# Nanobody variants against a Bet v1-like protein

The target is a Bet v1-like protein from sordariomyceta.

Target sequence: MIEDSYFNPSSQNLSKMLNVKFQTPAIATTAATVIATVSTDPQSQGRQTTTVNMASRIPTSTTVSESAVVSAIFSHVWHLIKLEKFAEFWGKLEKSETVKGASPDTDVVKWTFKDGQVLEVKQEEHSTIDHYITYSVISAQPQLTYSSVMSTIRLYPITSGHHEGQTFVTWTGHFSSDADAGVIEDAKFKRREALADLAATVKSAK

Starting nanobody, numbered sequentially along the chain: EVQLVESGGGVVQPGGSLRLSCVASRINFEDSGMAWYRQTPGNQRDWLATIFYDGRIGYADSVKGRFTVSRDNAKNTVYLQMNSLRPEDTALYYCRDTDINYWGQGTLVTVSS

In silico complex, binder last:
Amino acid sequence: MIEDSYFNPSSQNLSKMLNVKFQTPAIATTAATVIATVSTDPQSQGRQTTTVNMASRIPTSTTVSESAVVSAIFSHVWHLIKLEKFAEFWGKLEKSETVKGASPDTDVVKWTFKDGQVLEVKQEEHSTIDHYITYSVISAQPQLTYSSVMSTIRLYPITSGHHEGQTFVTWTGHFSSDADAGVIEDAKFKRREALADLAATVKSAK
Amino acid sequence: EVQLVESGGGVVQPGGSLRLSCVASRINFEDSGMAWYRQTPGNQRDWLATIFYDGRIGYADSVKGRFTVSRDNAKNTVYLQMNSLRPEDTALYYCRDTDINYWGQGTLVTVSS
């Protein structure tokens, strides 16, 4: 890795699954249950005398989920949720441009960050019915400090209540097990920052 | 060119305090997040805390309430104030720019009676 300002690369576009307010309760996945069971005793500061260090033996995946209510109608927000449009809202991103190649169906977009970081992101799924995109980072300069990340941005129209007519946005990431806790914390911060940028952009566009 | 120089480590008794410093030779320090990690022999580096460019801070549960991170952008410096130190805090401590895959030499903290 060379630059977390690279956002993708930045493990910082993560938030802790544990900390996610859940629209997606991290479906009491076996991982969450295991963490709770094992974590009963990170009272390691207070000593445990007979506990085997199970954390060093159990592979874990790391995930984040951040969300925001955006004061804009659904279609305005959805219009910006294309990988080649991220530079229109995300303040740290200088350019976002489709990578042209021999295949006109290439779903790769180059993100150039203002600090000079460059990522290529690939759209893995796109649903105009369920309103989400899923993408991965396929190259990074400088290199990532972890092996992989798969990210999803999903939108929901808010149809009733105090925020009726506004948009709920979630931004999740699933990281390879070599992403450390600092990577996870950084990713949470950057997703929150990008969501705030999105909200500001759609509000000012009126 | 990036260089990170950690300092302030030493030997302290349990319950004591130390303040670590990290000077970064980076032209856009004020635009970066800075993190502290530590490493014991034979183990991976453990994340301790990150201070982001806008002043927000994240701490690992193991140090929350005992360690405090701060930054001085005019001096390109990040600090780690460590209070209520325990023998298990004995480690080599590193700072790191969250955006740069680079590790300095670290500074050694030994907590023993």
């Amino acid at each position: 890795m060379i630059e977390d300002s690279y956002f993708n690369p930045s493990s910082q576009n993560l938030s802790k699954m544990l900390n996610v307010k859940f629209q997606t309760p991290a479906i009491a996945t076996t991982a969450a249950t295991v963490i709770a069971t094992v974590s009963t005793d990170p009272q390691s500061q207070g000593r445990q005398t007979t506990t085997v260090n199970m954390a060093s033996r159990i592979p874990t995946s790391t995930t984040v989920s951040e969300s925001a209510v955006v004061s804009a109608i659904f279609s305005h927000v959805w219009h910006l949720i294309k990988l080649e449009k991220f530079a229109e809202f995300w303040g740290k991103l200088e350019k976002s441009e489709t990578v042209k190649g021999a295949s006109p169906d290439t779903d790769v977009v180059k993100w150039t960050f203002k600090d000079g970081q460059v990522l290529e992101v690939k759209q893995e799924e796109h649903s105009t019915i369920d309103h989400y995109i899923t993408y991965s980072v396929i190259s990074a300069q400088p290199q990532l400090t972890y092996s992989s990340v798969m990210s999803t941005i999903r939108l929901y129209p808010i149809t009733s209540g105090h925020h009726e007519g506004q948009t709920f946005v979630t931004w999740t990431g699933h990281f390879s097990s070599d992403a450390d806790a600092g990577v996870i914390e950084d990713a949470k911060f950057k997703r929150r920052e990008a969501l705030a940028d999105l909200a500001a952009t759609v509000k000012s566009a009126k | 060119e990036v260089q990170l120089v950690e300092s302030g480590g030493g030997v302290v008794q349990p319950g004591g305090s130390l303040r670590l410093s990290c000077v970064a030779s980076r032209i856009n320090f004020e635009d970066s997040g800075m993190a502290w990690y530590r490493q014991t022999p034979g183990n991976q580096r453990d994340w301790l805390a990150t201070i982001f460019y806008d002043g927000r801070i994240g701490y690992a549960d193991s140090v929350k309430g005992r360690f405090t991170v701060s930054r001085d952008n005019a001096k390109n410096t990040v600090y780690l104030q460590m209070n209520s130190l325990r023998p298990e805090d004995t480690a080599l401590y590193y700072c790191r720019d969250t955006d740069i895959n680079y590790w300095g030499q670290g500074t050694l903290v030994t907590v023993s009676s």

Every structure and outcome here reflects a computational prediction of the interface, and none is a laboratory measurement.

## The CDR3 loop

Predicted affinity after T98K stands far below that of the parent sequence, meaning the best design so far, here the starting nanobody. Binder Thr98 packs against target Asp186, whereas the lysine variant cannot be placed with confidence. A positive charge might seem to suit that aspartate, but the site probably lacks room for so long a side chain.

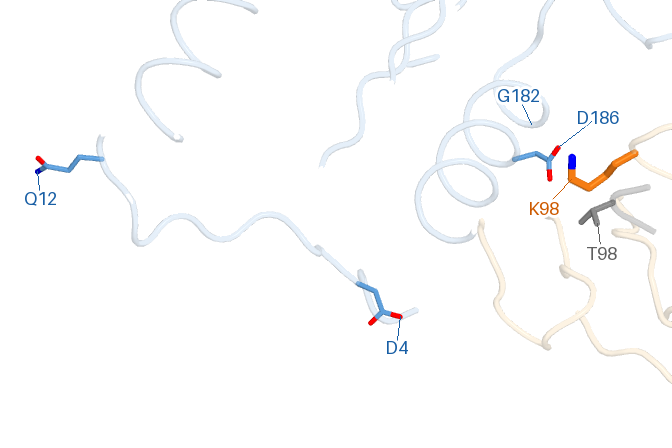
T98K near target Gly182 and Asp186, with the old side chain in gray, the new one in orange and target residues in blue. These views use one predicted model apiece and draw its polar contacts as dashes; only those that persist from model to model count as bonds in the text.

With R96D, modelled binding deteriorates sharply. Binder Arg96 only grazes target Thr145, yet reversing its charge leaves no reliable binding mode. So faint a contact does not explain the loss; the arginine may help support the loop.

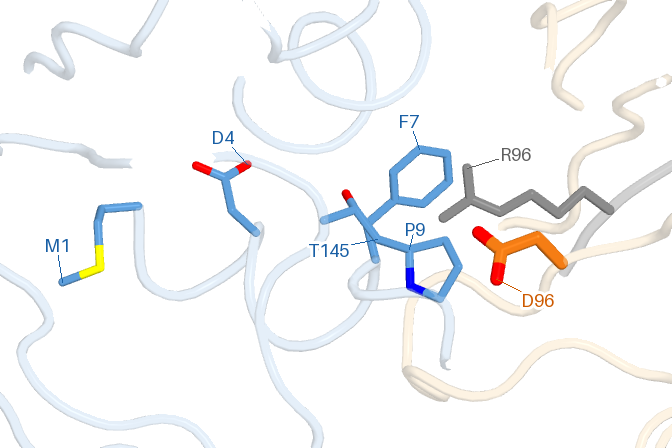
R96D, with target Phe7, Pro9 and Thr145.

For the variant combining D31S, I100L and N101Q, binding is expected to decrease relative to the parent sequence. In a different pose, binder Ser31 makes a backbone hydrogen bond with target Lys92, which Asp31 only brushes. Leu100 skims target Asp115, where Ile100 has no steady partner, and Gln101 lies against target Pro142 instead of Thr145. New contacts need not mean a better interface, and no single change can be blamed.

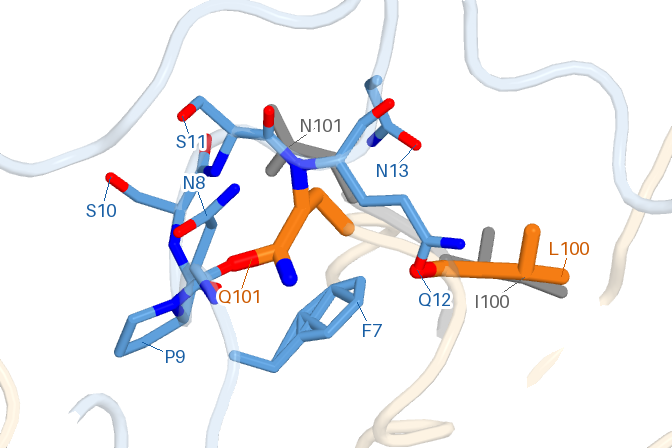
N101Q and I100L near target Phe7 through Asn13, with the old binder laid onto the new pose.

## CDR2 and CDR3 along the target helix

F52L puts predicted affinity far below that of the parent sequence. The binder's Phe52 ring, in CDR2, rests on Glu185, Asp186 and Phe189 of a target helix, and with leucine no dependable complex emerges. Hydrophobicity alone seems insufficient where a broad, flat ring can cover the surface.

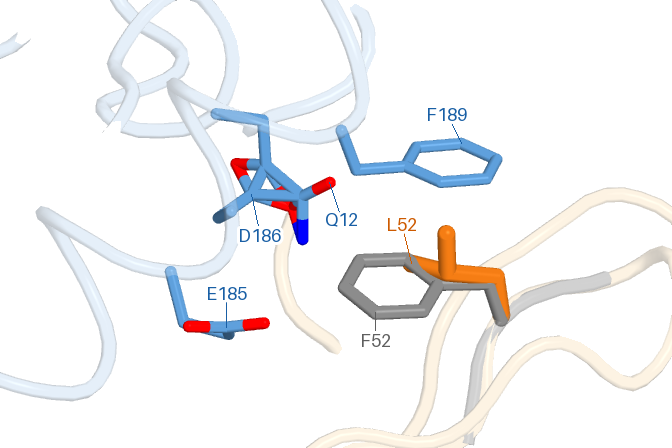
F52L laid onto the earlier pose, beside target Glu185, Asp186 and Phe189.

With T98L, computed binding falls steeply. Binder Thr98 sits against target Asp186, but the leucine variant finds no convincing placement. Since a charged and a nonpolar replacement both fare badly, their shared extra bulk is a plausible cause, as is loss of the threonine hydroxyl.

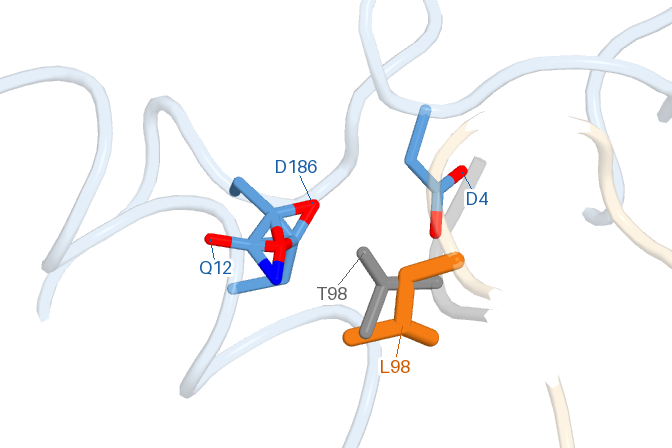
T98L laid onto the earlier pose, near target Asp4, Gln12 and Asp186.

Once D54Y and D99L are introduced, binding is expected to drop far below that of the parent sequence. Binder Asp54 packs on target Phe189, while Asp99 forms a salt bridge with target Lys190 despite lying near the like-charged Asp115. Leucine cannot replace that bridge, but the variant's pose is too uncertain to separate the two changes.

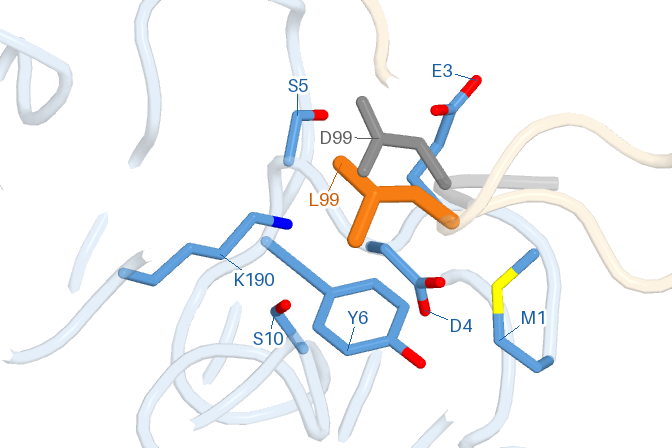
D99L laid onto the earlier pose, near target Glu3, Asp4 and Lys190.

Predicted affinity after D99R alone stands far below that of the parent sequence. Arginine could in principle complement target Asp115, but it trades the binder's salt bridge to target Lys190 for a possible repulsion and adds considerable length. The variant has no trustworthy docking arrangement.

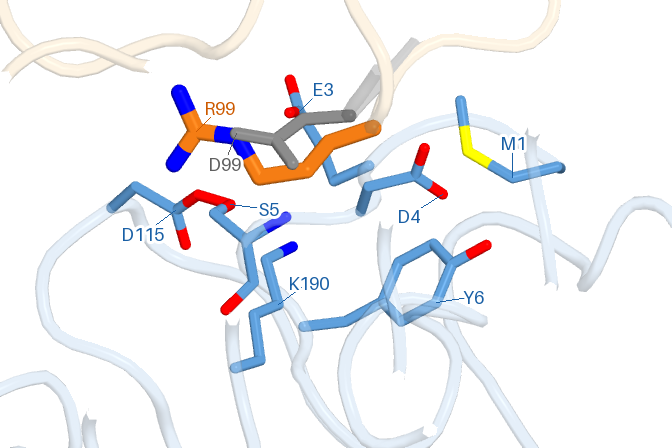
D99R laid onto the earlier pose, with target Asp115 and Lys190.

With T50S, D99K and I100Y together, modelled binding deteriorates greatly. Neither Thr50 nor Ile100 of the binder has a steady target contact in the parent sequence, and the variant's position is unresolved. Lys99 may share arginine's difficulty beside target Lys190, though the other changes could contribute.

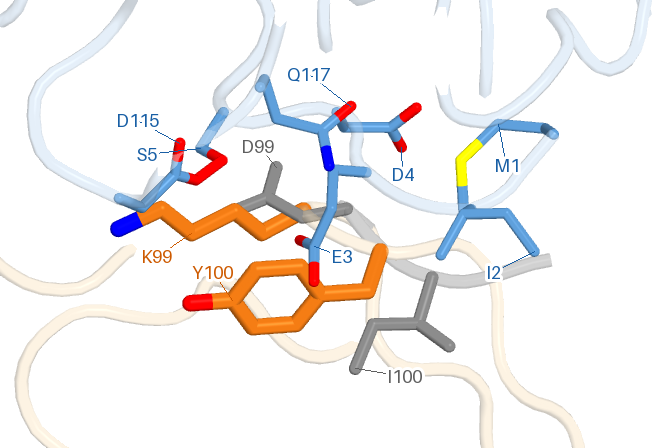
D99K and I100Y laid onto the earlier pose, near target Asp115 and Gln117.

For T50L, G58L and D99G, binding is expected to decrease sharply, and again no credible complex forms. The leucines add bulk at binder Thr50, which has no lasting target contact, and Gly58, which just reaches target Glu185. Gly99 removes the partner for target Lys190 and may loosen the loop. Any of these could matter.

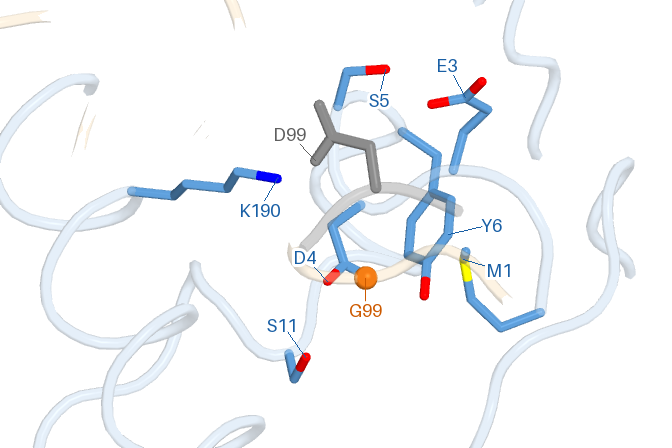
D99G laid onto the earlier pose, near target Asp4, Tyr6 and Lys190.

F52Y, Y53D and N101D put predicted affinity above that of the parent sequence, and this variant becomes the new parent. Binder Tyr52 keeps the packing on target Asp186 and Phe189, loses that on Glu185, and adds a hydrogen bond to Asp186. Binder Tyr53 lies against target Lys92, Phe189 and Glu193, hydrogen-bonding to the last; Asp53 exchanges all this for a salt bridge to Lys92.

Binder Asp101 stays on target Thr145, and a shift in pose brings Ile100 onto target Pro142. The new polar pairings are plausible contributors, but the gain belongs to the three changes together.

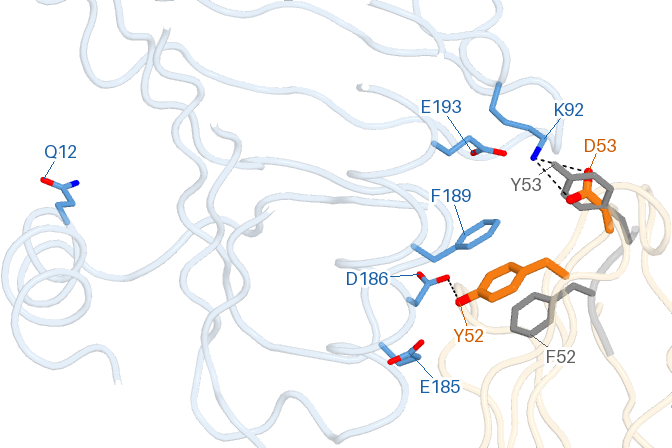
F52Y and Y53D, with target Lys92, Asp186, Phe189 and Glu193.

With Y52N, computed binding falls far below that of the new parent sequence. Asparagine can donate a hydrogen bond, as binder Tyr52 does to target Asp186, but lacks its reach and the ring that meets target Phe189. The variant cannot be docked reliably, which, taken with leucine, suggests a need for a large aromatic group.

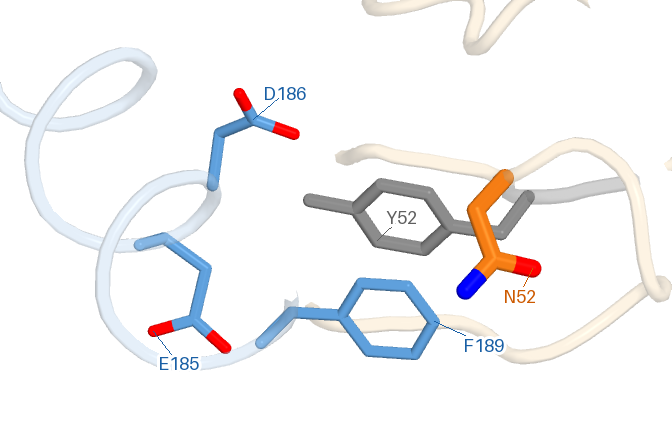
Y52N laid onto the earlier pose, beside target Glu185, Asp186 and Phe189.

Once D99E and D101E are made, binding is expected to decrease greatly. In the parent sequence, binder Asp99 bridges to target Lys190 and packs on Gln117, close to the acidic Asp115 and Asp186. Glu99 keeps the bridge, hydrogen-bonds to Gln117 and remains near Asp186, while Glu101 still rests on target Thr145. The pose shifts, but these contacts do not account for so large a loss.

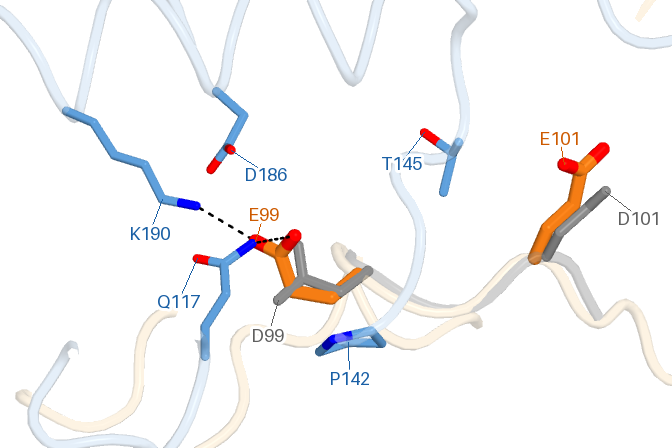
D99E and D101E near target Gln117, Thr145 and Lys190, with the old binder laid onto the new pose.

Predicted affinity after Y52M, D54K and D101S stands far below that of the parent sequence. In a different pose, binder Met52 retains target Phe189 but loses both the packing and the hydrogen bond with Asp186. Binder Lys54 bridges to target Asp197, where Asp54 sits near the like-charged Glu193. Ser101 trades packing on target Thr145 for glancing contact with it, Pro142 and Gln143. Losing the ring fits the earlier results at position 52, though it is not isolated here.

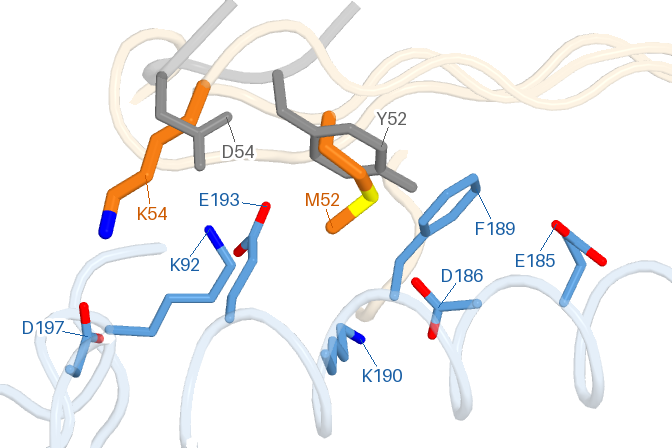
Y52M and D54K, with target Asp186, Phe189, Glu193 and Asp197.

With D99N and D101N, modelled binding improves, and both changes are carried into the parent sequence. Binder Asn99 gives up the salt bridge but hydrogen-bonds to both Asp115 and Lys190 of the target, still packing on Gln117. Asn101, the starting residue restored, stays on target Thr145 as the pose shifts. A neutral amide of aspartate's size probably suits position 99 because it can serve both charges without repelling the nearby acids, although the two changes share the credit.

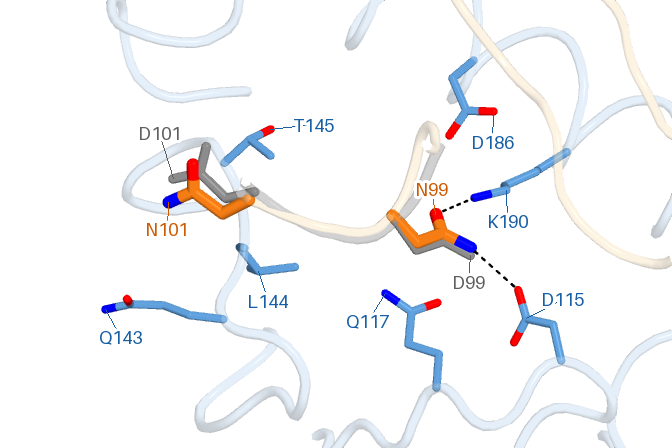
D99N and D101N, with target Asp115, Gln117, Thr145 and Lys190.

## Around the target's Asp115 loop and Glu185

For I100F, binding is expected to stay about level with the parent sequence, so isoleucine remains. Binder Phe100 keeps the contact with target Pro142 and adds packing on Asp115. The pose shifts, however, and binder Asn28 comes off target Asp115 while Thr98 comes off Asp186. Gains and losses apparently cancel.

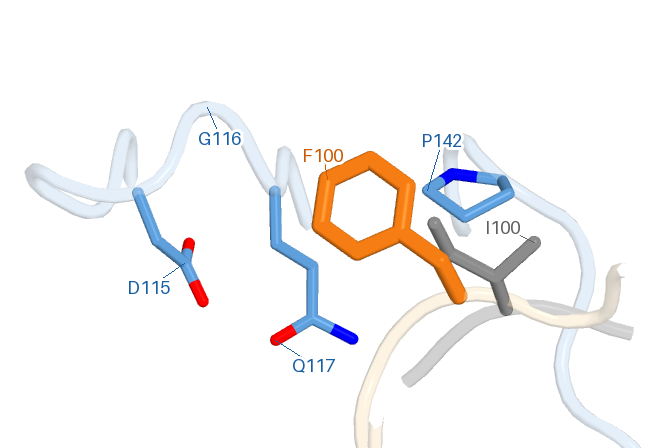
I100F, with target Asp115, Gln117 and Pro142.

G58N leaves predicted affinity roughly level with that of the parent sequence, and is not retained. Like the glycine, binder Asn58 makes only marginal contact with target Glu185. A shift in pose costs binder Asn28 its packing on target Asp115, with little apparent consequence.

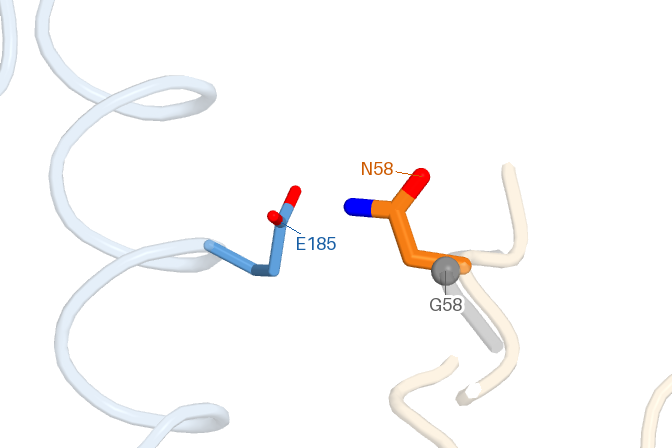
G58N beside target Glu185.

With N28D, Y52F and N99D, computed binding deteriorates and the pose is different. Binder Asn28, in CDR1, hydrogen-bonds to the backbone of target Lys114 and packs on Asp115, whereas Asp28 holds no steady contact. Phe52 covers target Glu185, Asp186 and Phe189 but lacks tyrosine's hydrogen bond. Asp99 swaps the amide's hydrogen bonds for the bridge to target Lys190, again close to Asp115 and Asp186. Both charge repulsion and lost hydrogen bonds may contribute.

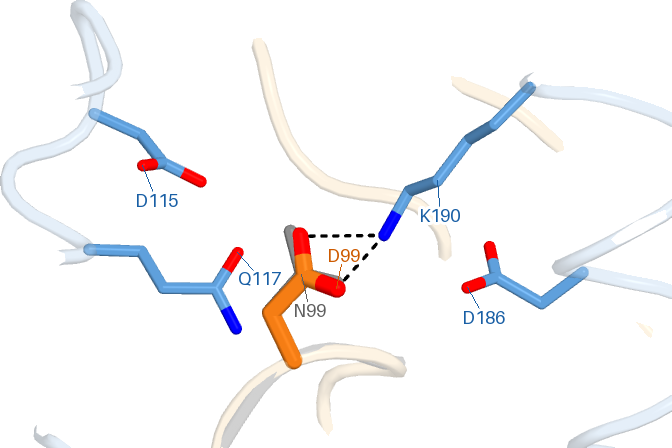
N99D near target Asp115, Asp186 and Lys190, with the old binder laid onto the new pose.

Once Y52W is made, binding is expected to increase relative to the parent sequence, and the change is kept. Binder Trp52 preserves tyrosine's hydrogen bond to target Asp186 and its packing on Asp186 and Phe189, while extending over Glu185. As the pose shifts, binder Asp54 settles on target Phe189, and Asn28 loses its hold on target Lys114 and Asp115. The indole seems to combine phenylalanine's coverage with tyrosine's ability to donate a hydrogen bond.

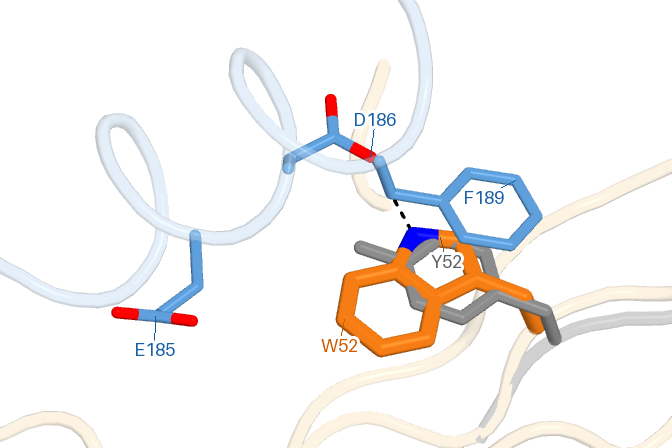
Y52W beside target Glu185, Asp186 and Phe189, with the old binder laid onto the new pose.

## The whole interface

This Trp52 variant is the best design overall, with a confidently modelled interface and predicted binding far better than at the start. Its net changes are F52W, Y53D and D99N.

Final sequence: EVQLVESGGGVVQPGGSLRLSCVASRINFEDSGMAWYRQTPGNQRDWLATIWDDGRIGYADSVKGRFTVSRDNAKNTVYLQMNSLRPEDTALYYCRDTNINYWGQGTLVTVSS

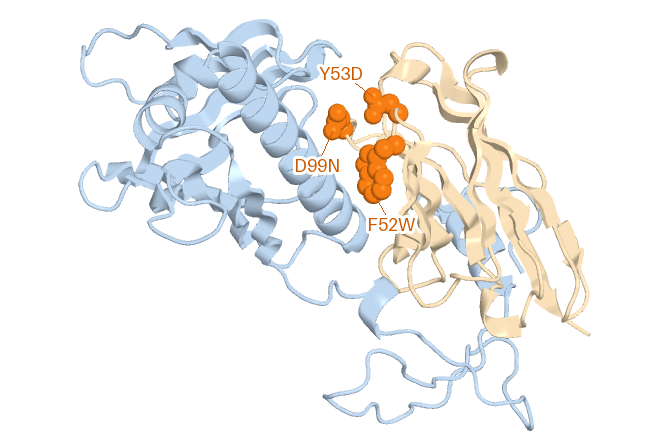
The final complex, with the target in pale blue, the binder in pale orange and side chains that differ from the start as orange spheres.

The predictions favor a large aromatic residue at binder position 52, ideally tryptophan, covering target Glu185, Asp186 and Phe189 and donating a hydrogen bond to Asp186. Binder Asp54 and Arg56 also lie against Phe189. In the framework, Trp47 rests on target Ala181, Gly182 and Glu185, and Tyr37 hydrogen-bonds to target Asp180, though neither binder residue is varied here.

Around that core, the favored side chains are mostly compact and polar: Thr98 against target Asp186, Asn99 between target Asp115 and Lys190, and Asp53 paired with target Lys92. Support for the last two comes only from combined changes. Binder Arg96 and Asn101 meet target Thr145, and either isoleucine or phenylalanine at position 100 can cover target Pro142.

The predictions argue against nonaromatic residues at binder position 52, bulky ones at 98, a long positive side chain at 99 and charge reversal at 96. They also discourage adding a salt bridge or extra packing without regard to the neighboring charges and the fit of the rest of the interface.